# Side-chain edits in a nanobody against a cytoplasmic protein

The target was a cytoplasmic protein with this sequence: MDQQQLIDAVNQVMPFGKYAGRRLLELPEPYLVWFHQQGFPKGKLGEQLALIYEVKLNGLEAMLKPLLK

The starting nanobody, numbered sequentially along its chain, was: QLQLVESGGGLVQAGGSMRLSCAASGTVTYFVAGWHRQAPGKQRELVARILDRDTDYDDSVKGRFTISRDNTKNTVYLQMNSLKVEDTAVYYCAALIRPNSSGGYVRPYWGQGTQVTVSS

All structures were computed, and every effect on binding was inferred from those models rather than measured.

## 1. Leu96Asp/Val106Ile

Both edits lay in the binder's CDR3, where Leu96 nestled against the target's Leu6, Val55 and Leu64, and Val106 grazed target Leu51. The binder bearing Leu96Asp/Val106Ile was predicted to stick to the target far worse than the starting design. No reliable pose emerged. The likelier culprit was Asp96, since burying a carboxylate among aliphatic side chains is costly, though this pair did not separate the edits.

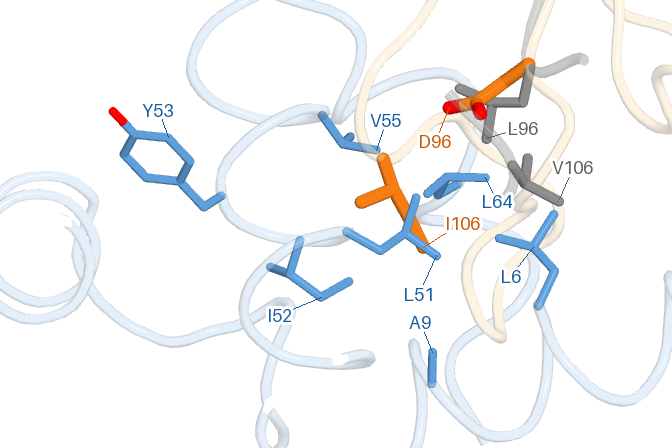
Leu96Asp/Val106Ile laid onto the earlier pose near target Leu6, Leu51, Val55 and Leu64, with old side chains gray, new ones orange and target residues blue. In every panel, a dashed line is a polar contact in that particular model; some don't hold up in repeat predictions, and the text doesn't count them.

## 2. Arg49Tyr/Ala95Val

Arg49 in CDR2 lay against target Met63 and Pro66, while Ala95 in CDR3 just reached Met63. Edited by Arg49Tyr/Ala95Val, the binder was expected to bind less strongly. It could not be placed with confidence. A rigid ring may have fitted poorly where the flexible arginine had been, or the branched valine may have crowded the base of CDR3.

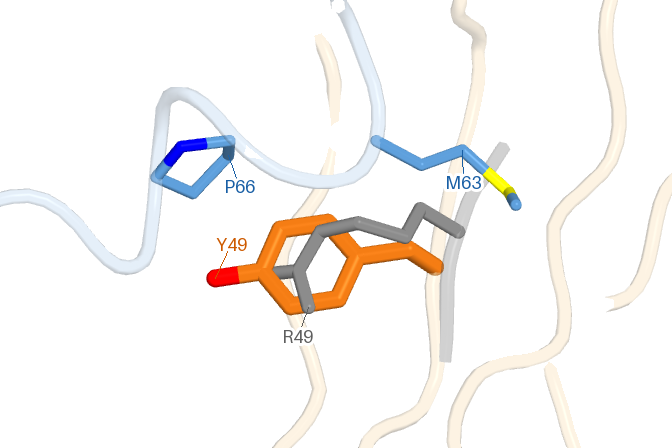
Arg49Tyr with target Met63 and Pro66.

## 3. Ala33Val/Leu96Arg

Ala33 in CDR1 brushed target Met63, and Leu96 occupied the target's hydrophobic patch of Leu6, Val55 and Leu64. The predicted outcome of Ala33Val/Leu96Arg for engagement of the target was a large loss. Again there was no trustworthy pose. Variants with either charge at position 96 had now fared badly, suggesting that the patch needed a nonpolar partner, although Val33 could have contributed.

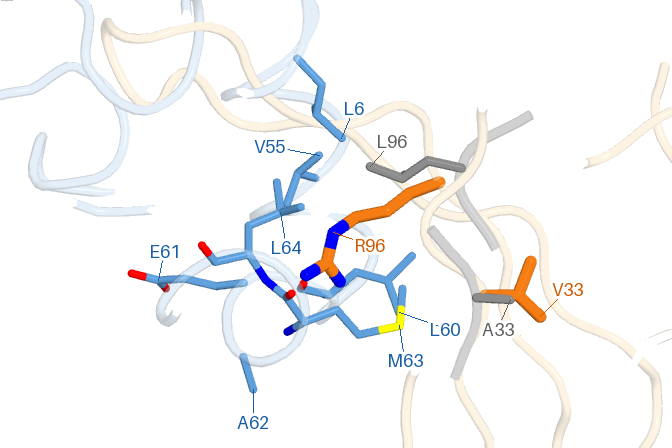
Ala33Val/Leu96Arg laid onto the earlier pose near target Leu6, Val55, Leu60, Met63 and Leu64.

## 4. Phe31Tyr/Leu96Asp

This variant added a hydroxyl to CDR1's Phe31, which rested on target Asp2, and again put aspartate where Leu96 met the hydrophobic patch. With Phe31Tyr/Leu96Asp, the modelled binder held the target far worse than the starting design. Its placement was uncertain, but Asp96 had now accompanied a large loss with two different partner edits, which pointed to the charge as the problem.

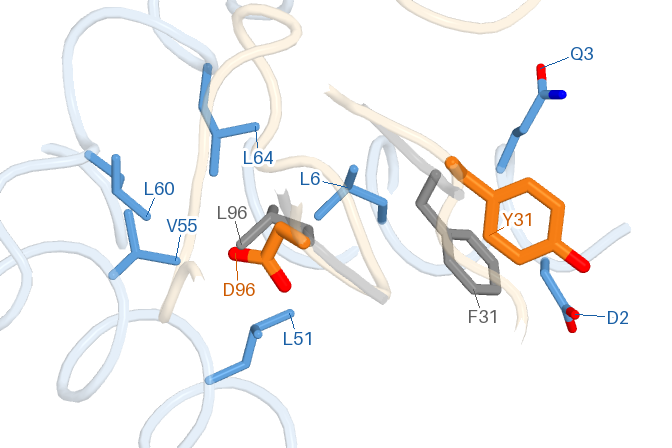
Phe31Tyr/Leu96Asp laid onto the earlier pose near target Asp2, Leu6, Val55 and Leu64.

## 5. Arg98Lys

Arg98 in CDR3 made only glancing contact with target Asp2 and Gln5. After Arg98Lys, the binder was predicted to bind about as strongly as before. The lysine lightly touched target Met1 instead. Keeping the positive charge while trading one marginal contact for another probably changed little, and the edit was not retained.

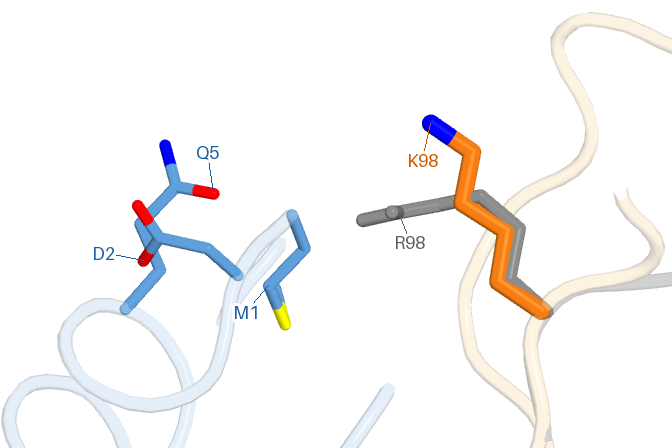
Arg98Lys with target Met1, Asp2 and Gln5.

## 6. Phe31Tyr

Here Phe31Tyr was made alone, on the ring that lay against target Asp2. The computed effect on engagement was essentially nil. Tyr31 packed against target Met1 and Asp2 and hydrogen-bonded to the Met1 backbone, while its own backbone bonded to target Gln3. These bonds may merely have replaced bonds to water. The edit was dropped, but its neutrality implicated Asp96 in the loss of variant 4.

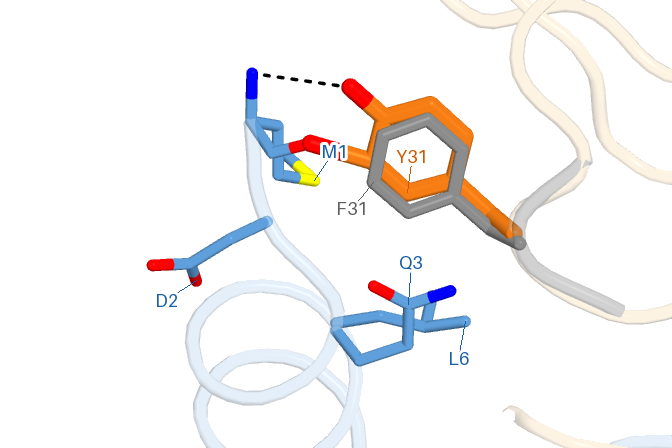
Phe31Tyr with target Met1, Asp2, Gln3 and Leu6.

## 7. Leu96Phe/Tyr105Val

In CDR3, Leu96 sat against target Leu6, Val55 and Leu64, and Tyr105 leaned on target Glu47. The binder carrying Leu96Phe/Tyr105Val was predicted to stick about as well as the starting design, which remained the best design so far.

Phe96 kept the leucine's partners and added target Leu60 and Met63, whereas Val105 only skimmed target Gln5. The patch apparently accepted a larger hydrophobe, though a gain at one position could have masked a loss at the other.

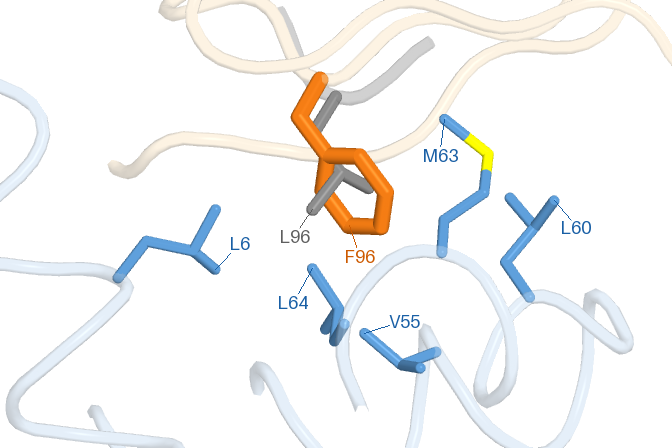
Leu96Phe with target Leu6, Val55, Leu60, Met63 and Leu64.

## 8. Val106Ile/Pro108Asn

Further along CDR3, Val106 grazed target Leu51, and Pro108 lay against the target helix at Glu54 and Asn58. Edited by Val106Ile/Pro108Asn, the binder was expected to bind less strongly. No dependable pose was found. Proline restrains the backbone as well as offering a packing surface, so its removal may have loosened the loop, but Ile106 could not be cleared of blame.

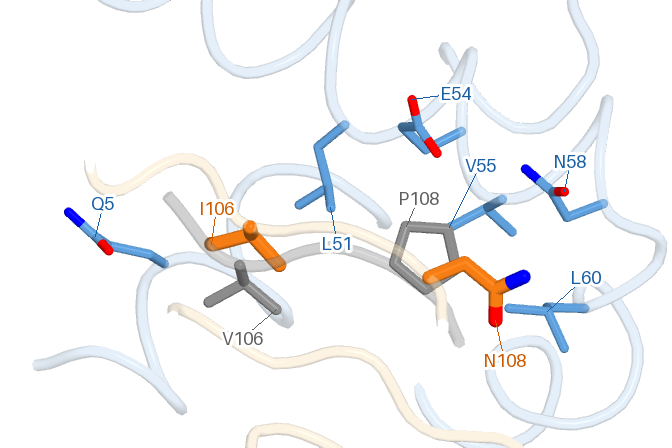
Val106Ile/Pro108Asn with target Leu51, Glu54, Val55 and Asn58.

## 9. Leu51Asp

The binder's own Leu51, in CDR2, packed against target Gln3 and Leu67. The predicted result of Leu51Asp for engagement was a large improvement, making this the best design so far.

The shorter Asp51 scarcely reached either residue, but contacts shifted elsewhere. Binder Phe31 now met target Leu6, binder Asp56 met target Pro66, and binder Ala94 met target Met63, against which binder Arg49 no longer packed. The aspartate's own contacts did not explain the gain; perhaps removing the leucine's bulk let the surrounding surfaces settle together.

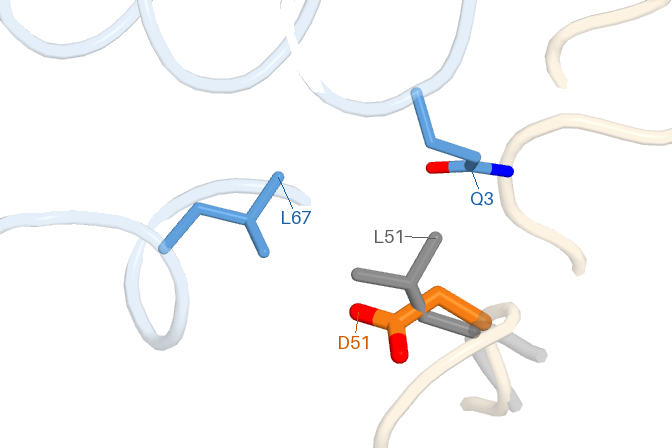
Binder Leu51Asp with target Gln3 and Leu67.

## 10. Ser101Val/Tyr105Arg

With Asp51 in place, neither Ser101 nor Tyr105 in CDR3 touched the target consistently. The binder bearing Ser101Val/Tyr105Arg was predicted to stick better than the best design so far, and both edits were carried forward.

Val101 still made no persistent contact, Arg105 just reached target Glu54, and binder Val32 gained packing against target Leu64. A positive charge near the glutamate plausibly helped, but so might a change in loop shape from the valine.

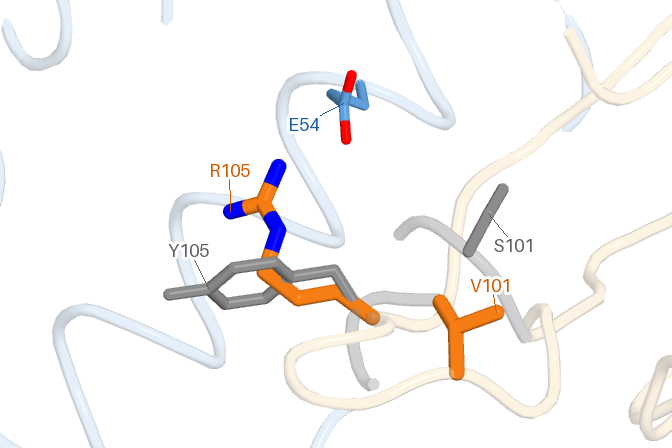
Ser101Val/Tyr105Arg with target Glu54.

## 11. Phe31Leu

By now Phe31 in CDR1 lay across target Met1, Asp2, Gln3 and Leu6. With Phe31Leu, the binder was expected to bind about as strongly, and the edit was not kept. Leu31 packed only against Asp2. Binder Arg49 regained its packing against target Met63, while binder Val32 lost target Leu64. The ring's broader contact apparently contributed little, or the shifts compensated for it.

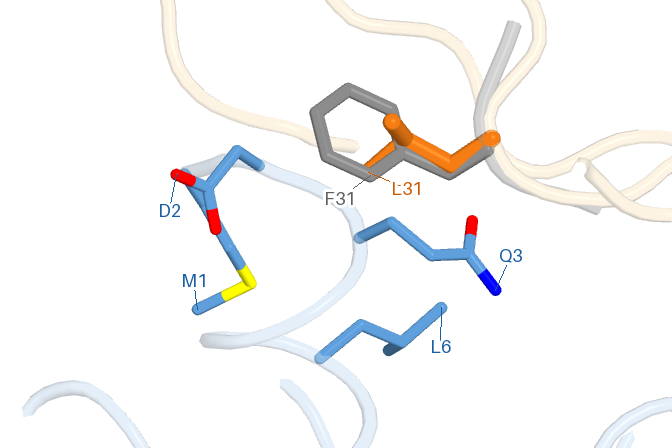
Phe31Leu with target Met1, Asp2, Gln3 and Leu6.

## 12. Asp54Glu

The binder's Asp54, in CDR2, had no lasting contact with the target. Asp54Glu left computed engagement about where it was. The longer side chain just brushed target Pro66 and carried the same charge, probably too small a difference at the edge of the interface to matter. The aspartate stayed.

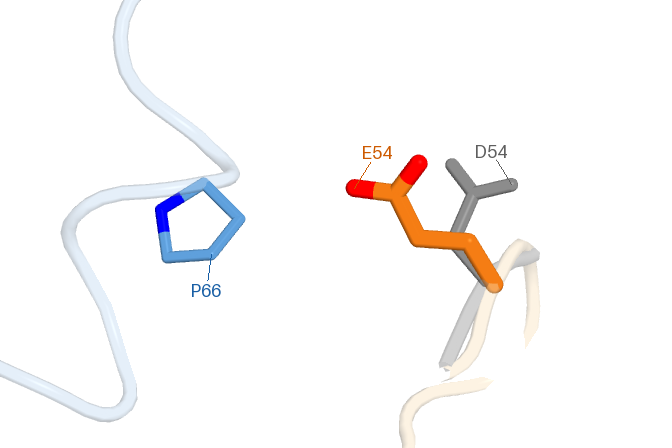
Binder Asp54Glu with target Pro66.

## 13. Arg105Leu/Arg107Asn

Two CDR3 arginines faced target Glu54: Arg105 touched it lightly, and Arg107 formed a salt bridge with it. The binder carrying Arg105Leu/Arg107Asn was predicted to hold the target less well than the best design so far.

Leu105 made no consistent contact and Asn107 only grazed the glutamate, although the backbone of binder Phe31 gained a hydrogen bond to target Gln3. Losing the salt bridge and the neighbouring positive charge was the likely cause, with each edit's share unresolved.

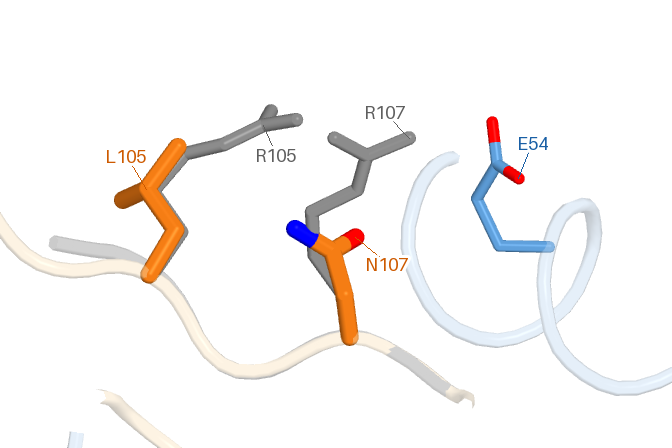
Arg105Leu/Arg107Asn with target Glu54.

## 14. Arg49Trp/Pro108Arg

Arg49 in CDR2 hydrogen-bonded to the backbone of target Met63 and lay against Pro66, while Pro108 in CDR3 rested on target Glu54 and Asn58. Edited by Arg49Trp/Pro108Arg, the binder was expected to bind far less strongly. No convincing complex formed in the model. Bulky replacements at two contact positions may have clashed with the target, besides sacrificing the arginine's hydrogen bond and the proline's rigidity.

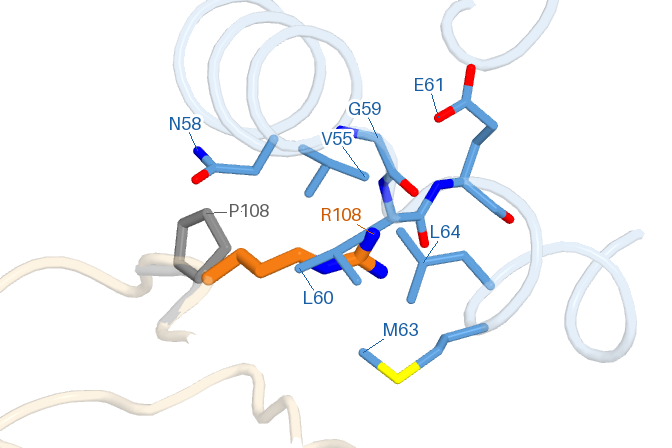
Pro108Arg laid onto the earlier pose near target Val55, Asn58, Gly59 and Leu60.

## 15. Tyr30Ile/Phe31Leu

In CDR1, Tyr30 had no stable target contact, whereas Phe31 covered target Met1, Asp2, Gln3 and Leu6. The predicted outcome of Tyr30Ile/Phe31Leu for engagement was an improvement, and the pair was carried forward.

Leu31 packed against target Asp2 and Leu6, and binder Val106 settled onto target Leu51. Because Phe31Leu alone had been neutral in the same background, Ile30 seemed to make the difference, by itself or together with Leu31. It had no steady contact of its own, so it may have acted through the conformation of CDR1.

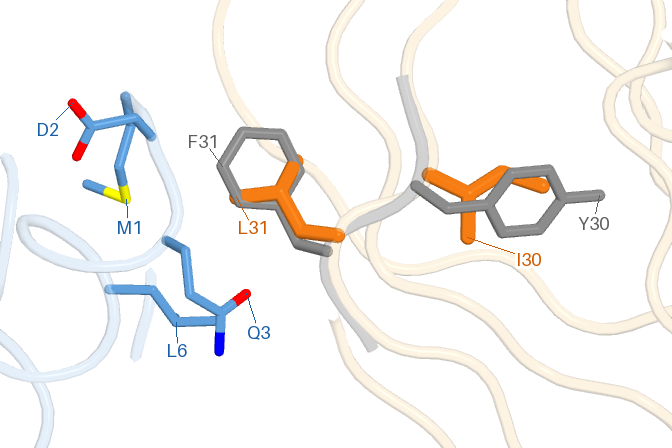
Tyr30Ile/Phe31Leu with target Met1, Asp2, Gln3 and Leu6.

## 16. Arg49Leu/Asp52Thr

In CDR2, Arg49 still bonded to the backbone of target Met63 and touched Pro66, and Asp52 lay against target Gln3. The binder bearing Arg49Leu/Asp52Thr was predicted to stick worse than the best design so far.

Leu49 packed against Met63 and Pro66 but could not supply the hydrogen bond, while Thr52 kept the Gln3 contact. Binder Arg53 lost its hydrogen bond to target Gln4, and binder Asp56 and Ala94 lost their packing against Pro66 and Met63, respectively. New packing of binder Arg107 on target Glu54 and binder Pro108 on target Val55 evidently did not compensate. The arginine may have anchored this side of the interface, though Thr52 could have shared responsibility.

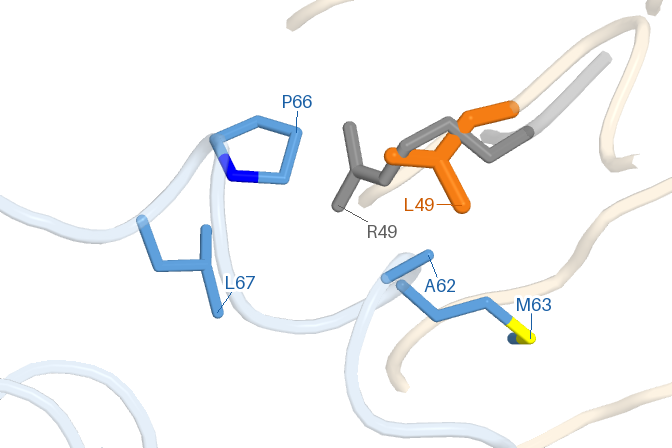
Arg49Leu with target Ala62, Met63, Pro66 and Leu67.

## The best design and what the target wants

The best design overall was variant 15, which carried Tyr30Ile/Phe31Leu/Leu51Asp/Ser101Val/Tyr105Arg. It had a confidently modelled interface and was predicted to bind far better than the start.

Its sequence was: QLQLVESGGGLVQAGGSMRLSCAASGTVTILVAGWHRQAPGKQRELVARIDDRDTDYDDSVKGRFTISRDNTKNTVYLQMNSLKVEDTAVYYCAALIRPNVSGGRVRPYWGQGTQVTVSS

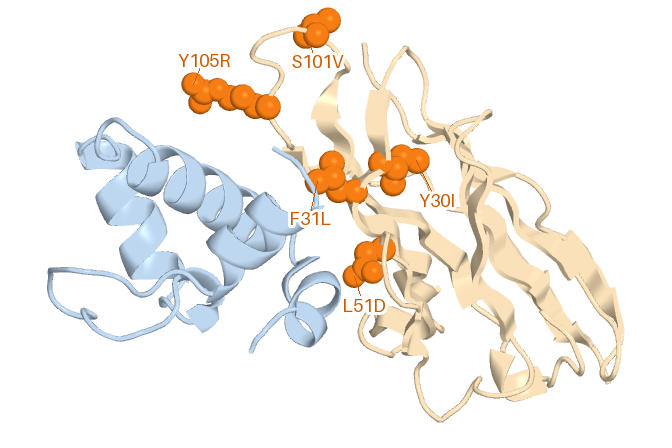
The final complex, with the target pale blue, the binder pale orange and side chains that differ from the start as orange spheres.

The predictions favored a nonpolar centre, with leucine, or perhaps phenylalanine, at binder position 96 against target Leu6, Val55 and Leu64. Beside it, the binder's unedited Val32, His36, Leu46, Ala94 and Trp110 together covered target Leu60 and Met63, and Trp110 hydrogen-bonded to the backbone of target Asn58.

Around that centre, they favored binder Arg49 bonding to the target's Met63 backbone, arginines at 105 and 107 facing target Glu54, and Pro108 against the target helix, although this evidence came from paired edits. The clearest single preference was for the short, polar aspartate over leucine at binder position 51. Position 31 accepted an aromatic ring or leucine, and the leucine did better with isoleucine at 30.

The models argued against placing charge at position 96, removing the positive charges near target Glu54, exchanging Arg49 for an aromatic or aliphatic residue, or giving up Pro108. Extra contacts alone did not guarantee better predicted binding.